# A nanobody against the RQC P-site tRNA stabilizing factor

The nanobody in this study covered a mixed surface on the RQC P-site tRNA stabilizing factor from Oscillospiraceae. Loops and helices presented many lysines and arginines, while strand residues and neighbouring isoleucines formed a hydrophobic patch.

Target sequence: MRLDKYLKVSRIIKRRTVANEVCDAGKAVVNGKVARASYDVKVGDVVELNFESRSVKFRVDKVVETIRKEDVSSMYTPL

Starting nanobody: QVQLQESGGGLVQAGGSLRLSCTTSGRNTSIYYISWFRQAPGEEREFVGAINVLFGITDYADSVKGRFTISRDNAKNTFYLQMNSLKTEDTAVYYCAADPPGSGGYYDGYDYWGQGTQVTVSS

Backbone model:
Amino acid sequence: MRLDKYLKVSRIIKRRTVANEVCDAGKAVVNGKVARASYDVKVGDVVELNFESRSVKFRVDKVVETIRKEDVSSMYTPL
Amino acid sequence: QVQLQESGGGLVQAGGSLRLSCTTSGRNTSIYYISWFRQAPGEEREFVGAINVLFGITDYADSVKGRFTISRDNAKNTFYLQMNSLKTEDTAVYYCAADPPGSGGYYDGYDYWGQGTQVTVSS
Repeated sequence: MRLDKYLKVSRIIKRRTVANEVCDAGKAVVNGKVARASYDVKVGDVVELNFESRSVKFRVDKVVETIRKEDVSSMYTPL
Repeated sequence: QVQLQESGGGLVQAGGSLRLSCTTSGRNTSIYYISWFRQAPGEEREFVGAINVLFGITDYADSVKGRFTISRDNAKNTFYLQMNSLKTEDTAVYYCAADPPGSGGYYDGYDYWGQGTQVTVSS
């Protein structure tokens, strides 16, 4: 699954176009390496999103194309 | 299950500033997003901006980007919309909306809405 799609499906970022822009701006780091929006996300990946005012970090726990709204928090663990 | 209450609306001159508050209450669910929408008379409801509750990542409509800022006070379950450089076209009823788990389905819609607060920007 593309990183930009993962960010949207997991509800970490609301809109896929914003997720794509974050990745294209070089703000997404996966396992210590800058990742493009097309990066193929894997379970166990450690993702860091670096914004001007804050950084967020999480581990990927589940990669699915669709998920029930109540189960979305199972897709990741905040670090 | 989630209840939302907006406050802070009023009359302000163009170029002025206003801060809206959205207080969340209710139990049993985490909220993924708090979002602000607005609706002028005779118009469709328009997305203004959103904040991811857990990560604090924000998103804004192009029409308000750079002028409006969403923030939160975790201790009070309160979210703010800071509106700067207000224009007459910002006149609308402003709503906050919540996207919590447990509302069913595979959609990104908003299940809970506040009653709205009027913002009027005069020239």

All structures and outcomes described here were computed, and none rests on a binding measurement. Residues are numbered sequentially along each chain, not by an antibody scheme.

At the start, the binder's first recognition loop, CDR1, lay against the target loop from Arg11 to Lys14. CDR2 covered the hydrophobic patch, including Ile12, Val56 and Tyr76, and aspartates in CDR3 paired with the target's Lys8, Arg11 and Lys69. Each candidate was made by mutating the running best nanobody and was then compared with it.

1. Asp59Glu lengthened a CDR2 side chain that formed a salt bridge with target Arg15. The mutation was predicted to improve binding and entered the running best. Glutamate kept the bridge, hydrogen-bonded to the backbone of target Lys14 and Arg15, and rested against Lys14 and Val18. Its extra reach probably outweighed the loss of binder Tyr107's backbone hydrogen bond to Arg11.

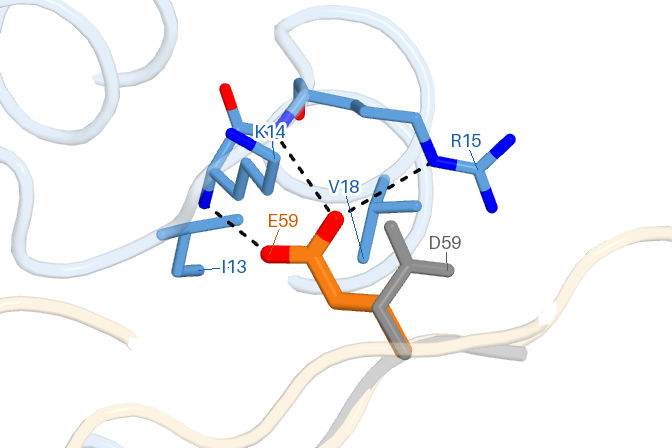
Asp59Glu, with the old side chain gray, the new one orange, and target Ile13, Lys14, Arg15 and Val18 blue. Here and below, any dashes link polar atoms that lie close in one sampled model; some don't hold up in repeat predictions, and the text doesn't count them.

2. Tyr33Asp/Phe55Leu/Glu59Val changed the CDR1 tyrosine bonded to the target backbone from Arg11 to Lys14, the CDR2 ring on the hydrophobic patch, and the new glutamate beside Arg15. The modelled interaction became far weaker, and the binder could not be placed reliably. Losing both rings and a charge plausibly removed too much, although their separate effects remained unknown.

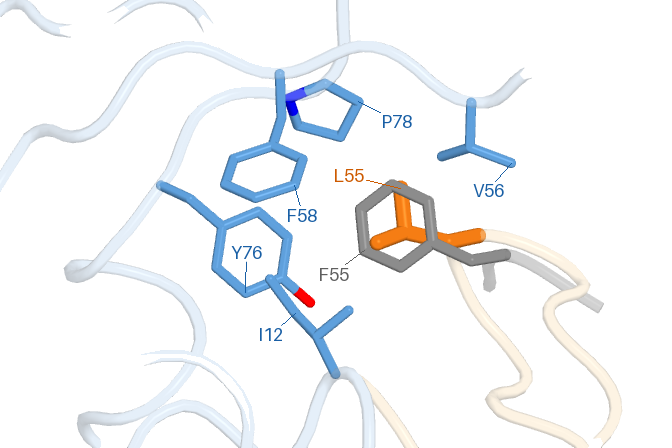
Phe55Leu beside target Ile12, Val56, Phe58, Tyr76 and Pro78.

3. Phe55Tyr/Ile57Phe/Asp108Trp enlarged two CDR2 residues on the hydrophobic patch and replaced the CDR3 aspartate paired with target Lys8 and Arg11. By the model, this candidate was much less likely to bind. No dependable arrangement emerged, so crowding of the patch and lost charge pairing were only possible explanations.

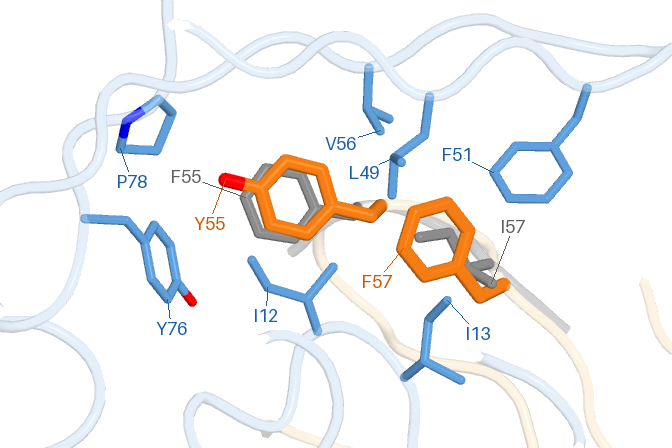
Phe55Tyr/Ile57Phe among target residues including Ile12, Phe51, Val56 and Tyr76.

4. Tyr106Lys replaced a CDR3 ring that lay against target Ile67 and Arg68. Predicted binding was about the same, and the mutation was not kept. Lysine found no lasting partner, and the binder's Gly105 and Asp108 lost their links to Lys69 and Arg11, respectively. These contacts appeared dispensable here.

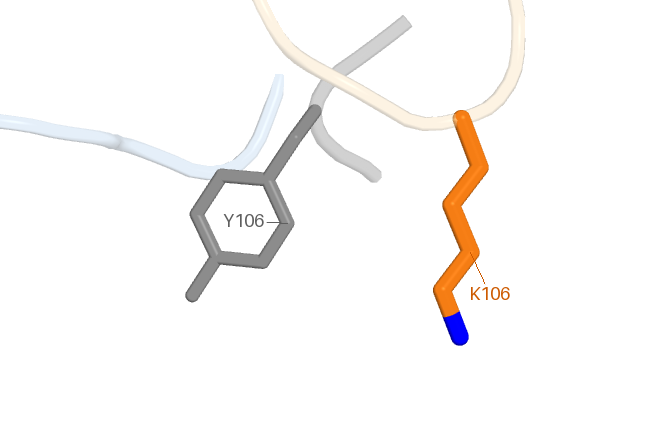
Tyr106Lys, with the old binder laid onto the new pose.

5. Gly56Arg put a long cationic side chain at a CDR2 position that grazed target Arg54. The candidate was level with the running best by the score and was set aside. Arginine likewise only brushed Arg54. Elsewhere, binder Asp99 gained a salt bridge to Arg11 while Tyr106 left Ile67 and Arg68.

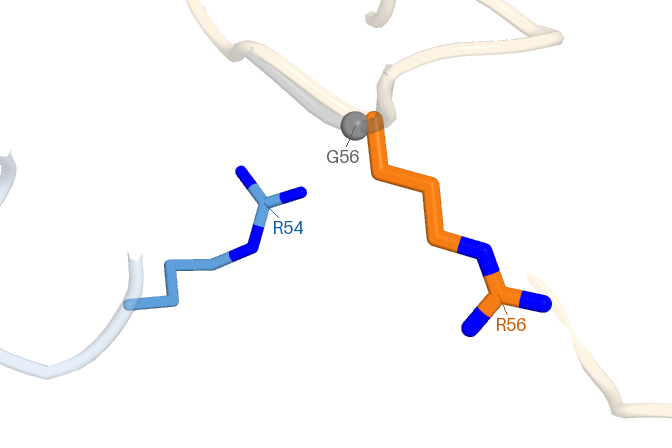
Gly56Arg near target Arg54.

6. Tyr110Leu removed a CDR3 ring that leaned on target Lys14 and hydrogen-bonded to it. Expected affinity hardly changed, and tyrosine stayed. Leucine scarcely reached Lys14 and binder Asp108 lost its bridge to Arg11, but binder Ala50 now met Lys14, perhaps in compensation.

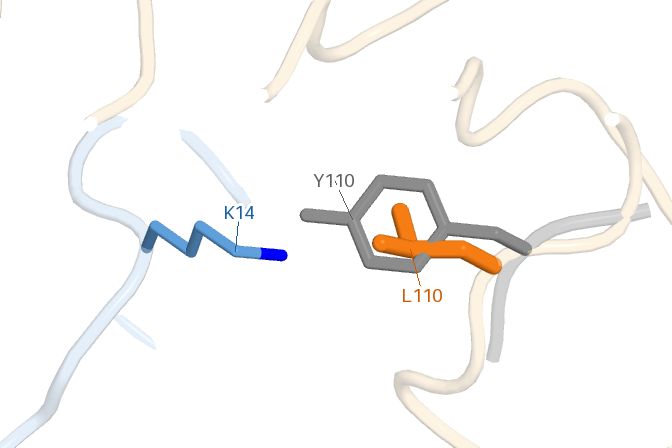
Tyr110Leu beside target Lys14.

7. Tyr33Glu/Phe55Ile/Asp99Lys replaced the rings on the target's Arg11 loop and hydrophobic patch, and reversed a CDR3 charge paired with target Lys69. The combination was expected to reduce affinity greatly and gave no trustworthy complex. Lost aromatic packing and repulsion from the basic surface could both have contributed.

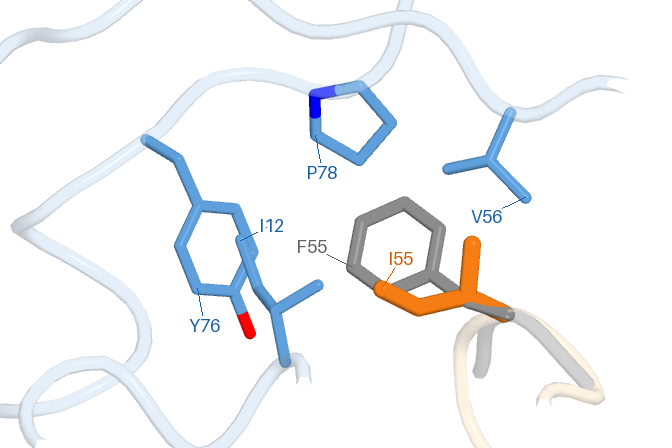
Phe55Ile laid onto the earlier pose, with target Ile12, Val56, Tyr76 and Pro78.

8. Asn52Gln/Asp99Trp/Asp108Lys lengthened a CDR2 amide bonded to the backbone of target Arg11 and Ile12, and removed acids paired with Lys69, Lys8 and Arg11. This candidate was far inferior by the score, and its position on the target was unresolved. A less acidic CDR3 probably suited the site poorly, though the longer amide may also have fitted badly.

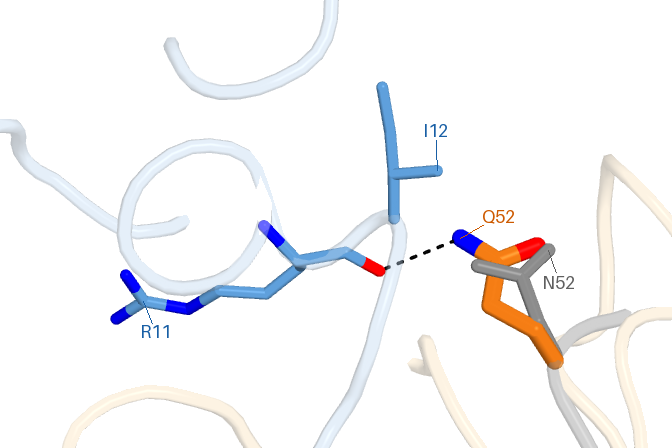
Asn52Gln beside target Arg11 and Ile12.

9. Asp99Leu exchanged the CDR3 carboxylate bridged to target Lys69 for a nonpolar group of similar shape. It was predicted to impair binding. Leucine made no persistent contact, binder Asp108 lost its bridge to Lys8, and binder Gly109 lost its backbone hydrogen bond to Lys69. Asp99 therefore seemed both to pair a charge and to help seat the loop.

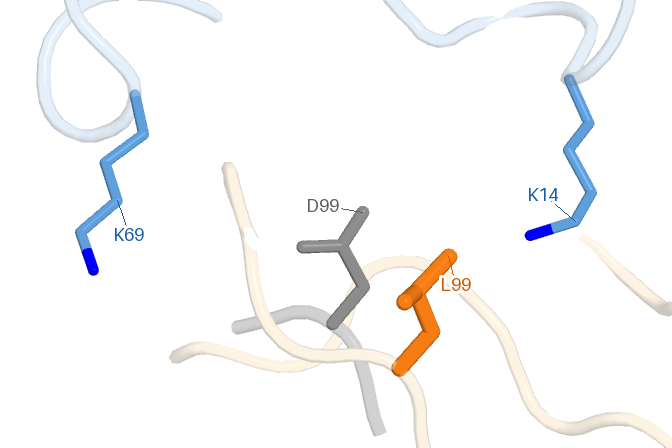
Asp99Leu with target Lys14 and Lys69.

10. Gly56Glu introduced an acid where CDR2 lightly touched target Arg54. The modelled interaction was about as strong as before, and glycine remained. Despite the complementary charges, contact stayed marginal and no salt bridge formed.

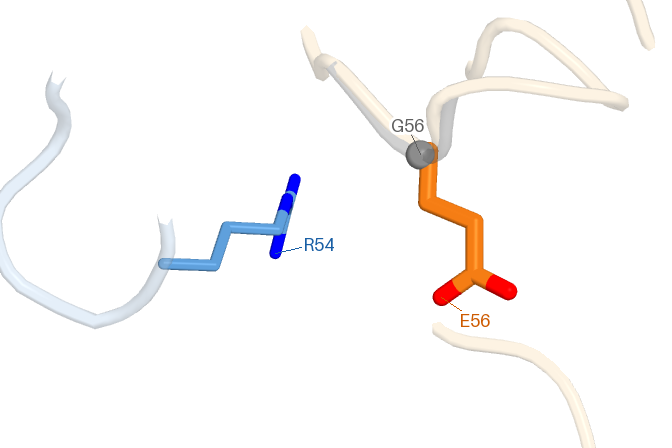
Gly56Glu near target Arg54.

11. Leu54Gln/Phe55Tyr/Gly109Leu altered two CDR2 residues lying against target Tyr76 and a CDR3 glycine whose backbone bonded to Lys69. Binding was predicted to be severely impaired. Gln54 traded packing for a hydrogen bond to Tyr76, Tyr55 no longer met Pro78, and Leu109 only skimmed Lys69. The binder's Ile57, Gly105 and Tyr106 also lost contacts. Added polarity on the patch, added bulk in CDR3, or both may have been responsible.

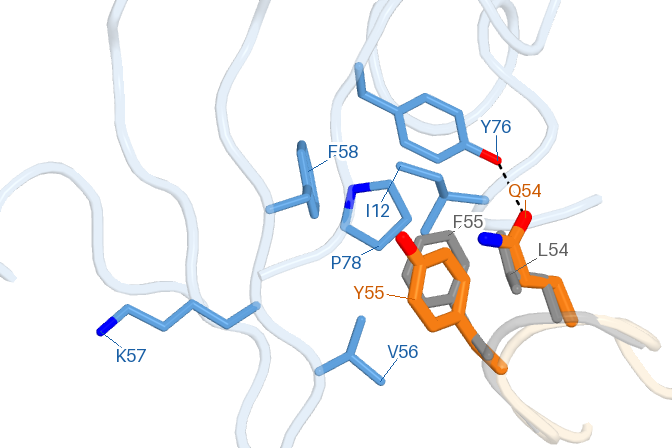
Leu54Gln/Phe55Tyr among target residues including Ile12, Val56, Tyr76 and Pro78.

12. Glu59Asp/Gly104Tyr/Tyr106Asn shortened the acid touching target Lys14, Arg15 and Val18, enlarged a CDR3 glycine with no regular partner, and removed the ring on Ile67 and Arg68. The modelled interaction weakened. Asp59 held only Arg15, neither new CDR3 residue engaged the target, and binder Gly105 and Asp108 lost their bonds to Lys69 and Lys8. Undoing the first mutation probably explained part of the decline.

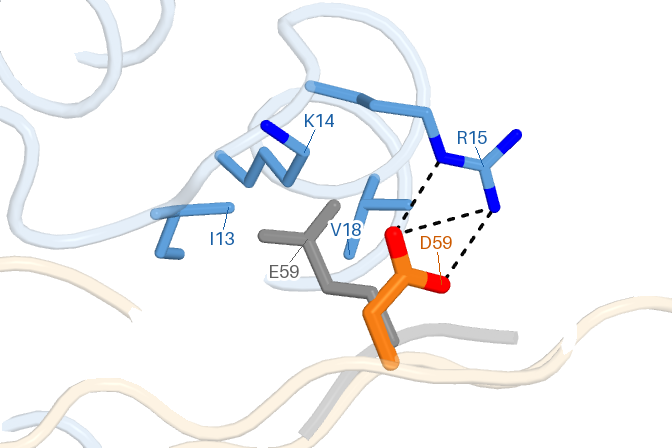
Glu59Asp with target Ile13, Lys14, Arg15 and Val18.

13. Glu59Asp/Pro100Val/Tyr106Lys changed the same acid and ring, together with a CDR3 proline that grazed target Lys69. The candidate was about as likely to bind as the running best, by the model, and was not adopted. Asp59 again held only Arg15, but the backbones of Val100 and Lys106 bonded to Lys69. Binder Asp99 gained a bridge to Arg11, and Tyr107 bonded to target Val9 and Arg11. These gains may have offset the shorter acid and bonds lost by binder Gly105 and Asp108.

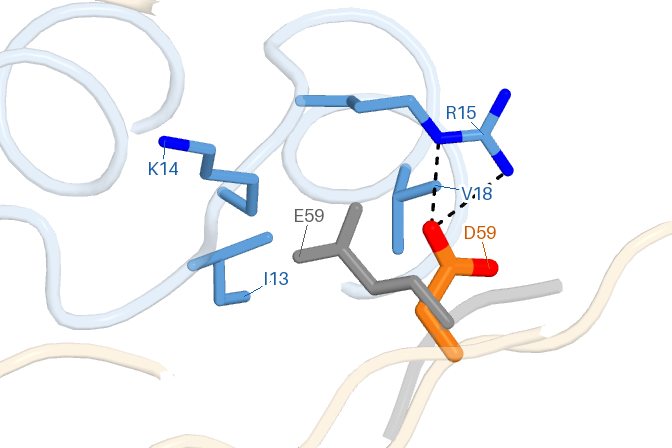
Glu59Asp beside target Ile13, Lys14, Arg15 and Val18.

14. Tyr33Phe removed the hydroxyl from the CDR1 ring that lay along the target loop from Arg11 to Lys14 and hydrogen-bonded to its backbone. The mutation was expected to enhance affinity and was carried forward. Phenylalanine gave up those bonds but extended its packing to Ile12, while binder Tyr106 left Ile67 and Arg68. A buried hydroxyl must shed its water, and here its bonds may not have repaid that cost.

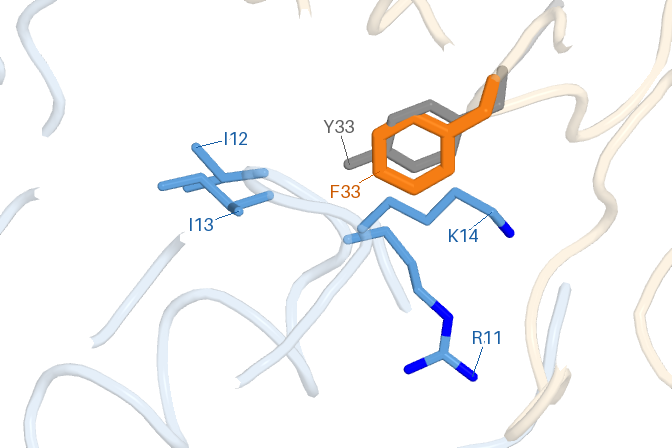
Tyr33Phe against target Arg11, Ile12, Ile13 and Lys14.

15. Tyr107Pro replaced a CDR3 residue that by then had no consistent target contact. Predicted affinity was essentially unchanged, so the running best stood. Proline was equally unengaged. Binder Glu59 lost its salt bridge to Arg15, suggesting that its value did not rest on that pairing alone.

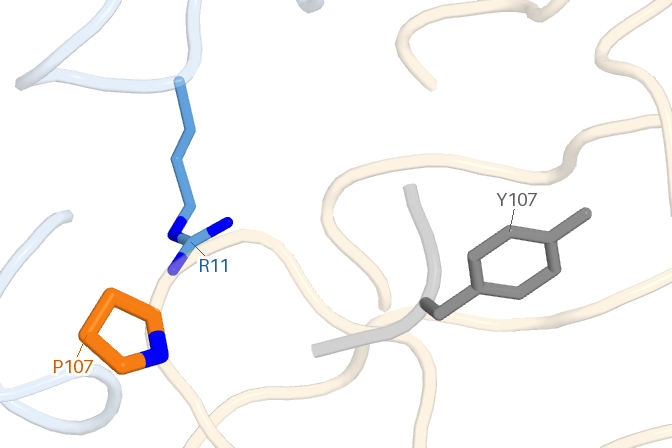
Tyr107Pro near target Arg11, with the old binder laid onto the new pose.

16. Pro101Ala/Gly102Ser/Ser103Pro rewrote a CDR3 segment whose only contact was a light touch of Pro101 on target Lys69. The modelled interaction became far stronger, and all three mutations joined the running best. Ala101 formed a main-chain hydrogen bond with the backbone of target Glu70, Ser102 remained free, and Pro103 brushed Lys69. Binder Asp99 settled against Arg11, and Tyr106 returned to Ile67 and Arg68. Moving the proline freed a backbone NH and may have favored a better-fitting loop, but no mutation was tested alone.

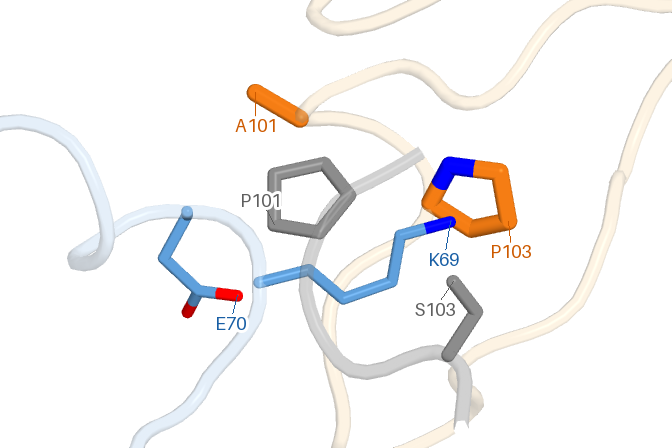
Pro101Ala/Ser103Pro near target Lys69 and Glu70, with the old binder laid onto the new pose.

17. Gly56Asp placed a short acid at the CDR2 position bordering target Arg54. It was neither clearly superior nor inferior by the score, and glycine was retained. Like arginine and glutamate, aspartate made only glancing contact, as would suit a position at the rim of the interface.

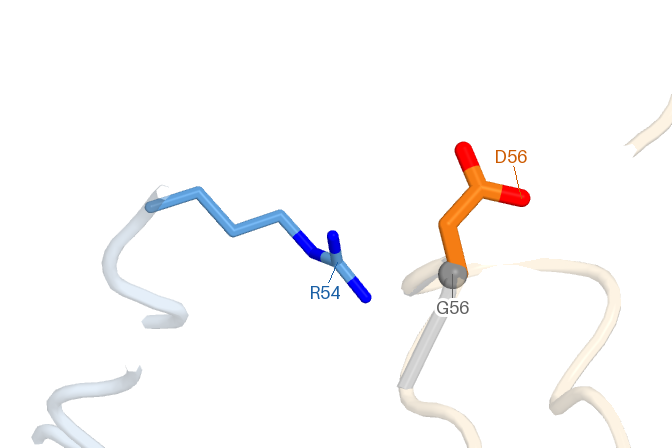
Gly56Asp near target Arg54.

The best design overall was candidate 16, which carried Tyr33Phe/Asp59Glu/Pro101Ala/Gly102Ser/Ser103Pro. It was far superior to the starting nanobody by the score, and its interface was predicted with confidence.

Final sequence: QVQLQESGGGLVQAGGSLRLSCTTSGRNTSIYFISWFRQAPGEEREFVGAINVLFGITEYADSVKGRFTISRDNAKNTFYLQMNSLKTEDTAVYYCAADPASPGGYYDGYDYWGQGTQVTVSS

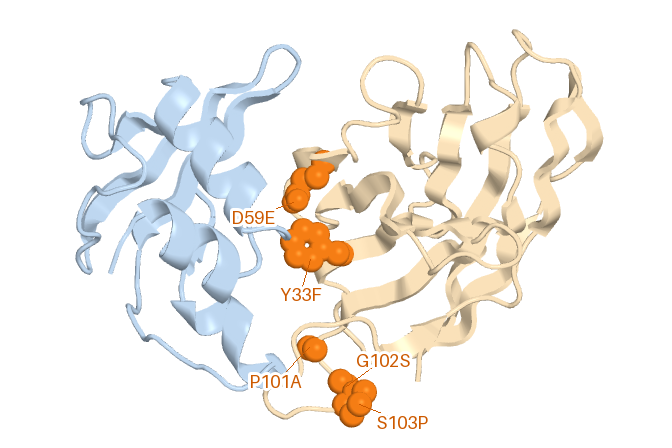
The final complex, with the target pale blue, the binder pale orange, and side chains that differ from the start as orange spheres.

The predictions favored a binder that met the hydrophobic patch with nonpolar side chains and the basic surface with acids. Single mutations gave the clearest evidence: phenylalanine over tyrosine at binder position 33, glutamate over aspartate at 59, and aspartate over leucine at 99. In the final model, binder Leu54, Phe55 and Ile57 covered the patch, Asn52 bonded to target backbone, and Asp108 and Asp111 paired with lysines, although their individual contributions were never isolated. CDR3 fared best with alanine, serine and proline at 101 to 103 and its backbone bonded to target Lys69 and Glu70.

Binder positions 56, 106, 107 and 110 tolerated the single mutations tried but offered no predicted gain. The predictions argued against removing the acid at 99, and against combinations that stripped the rings from 33 and 55, made the residues on the patch bulkier or more polar, or replaced CDR3 aspartates with lysine or tryptophan.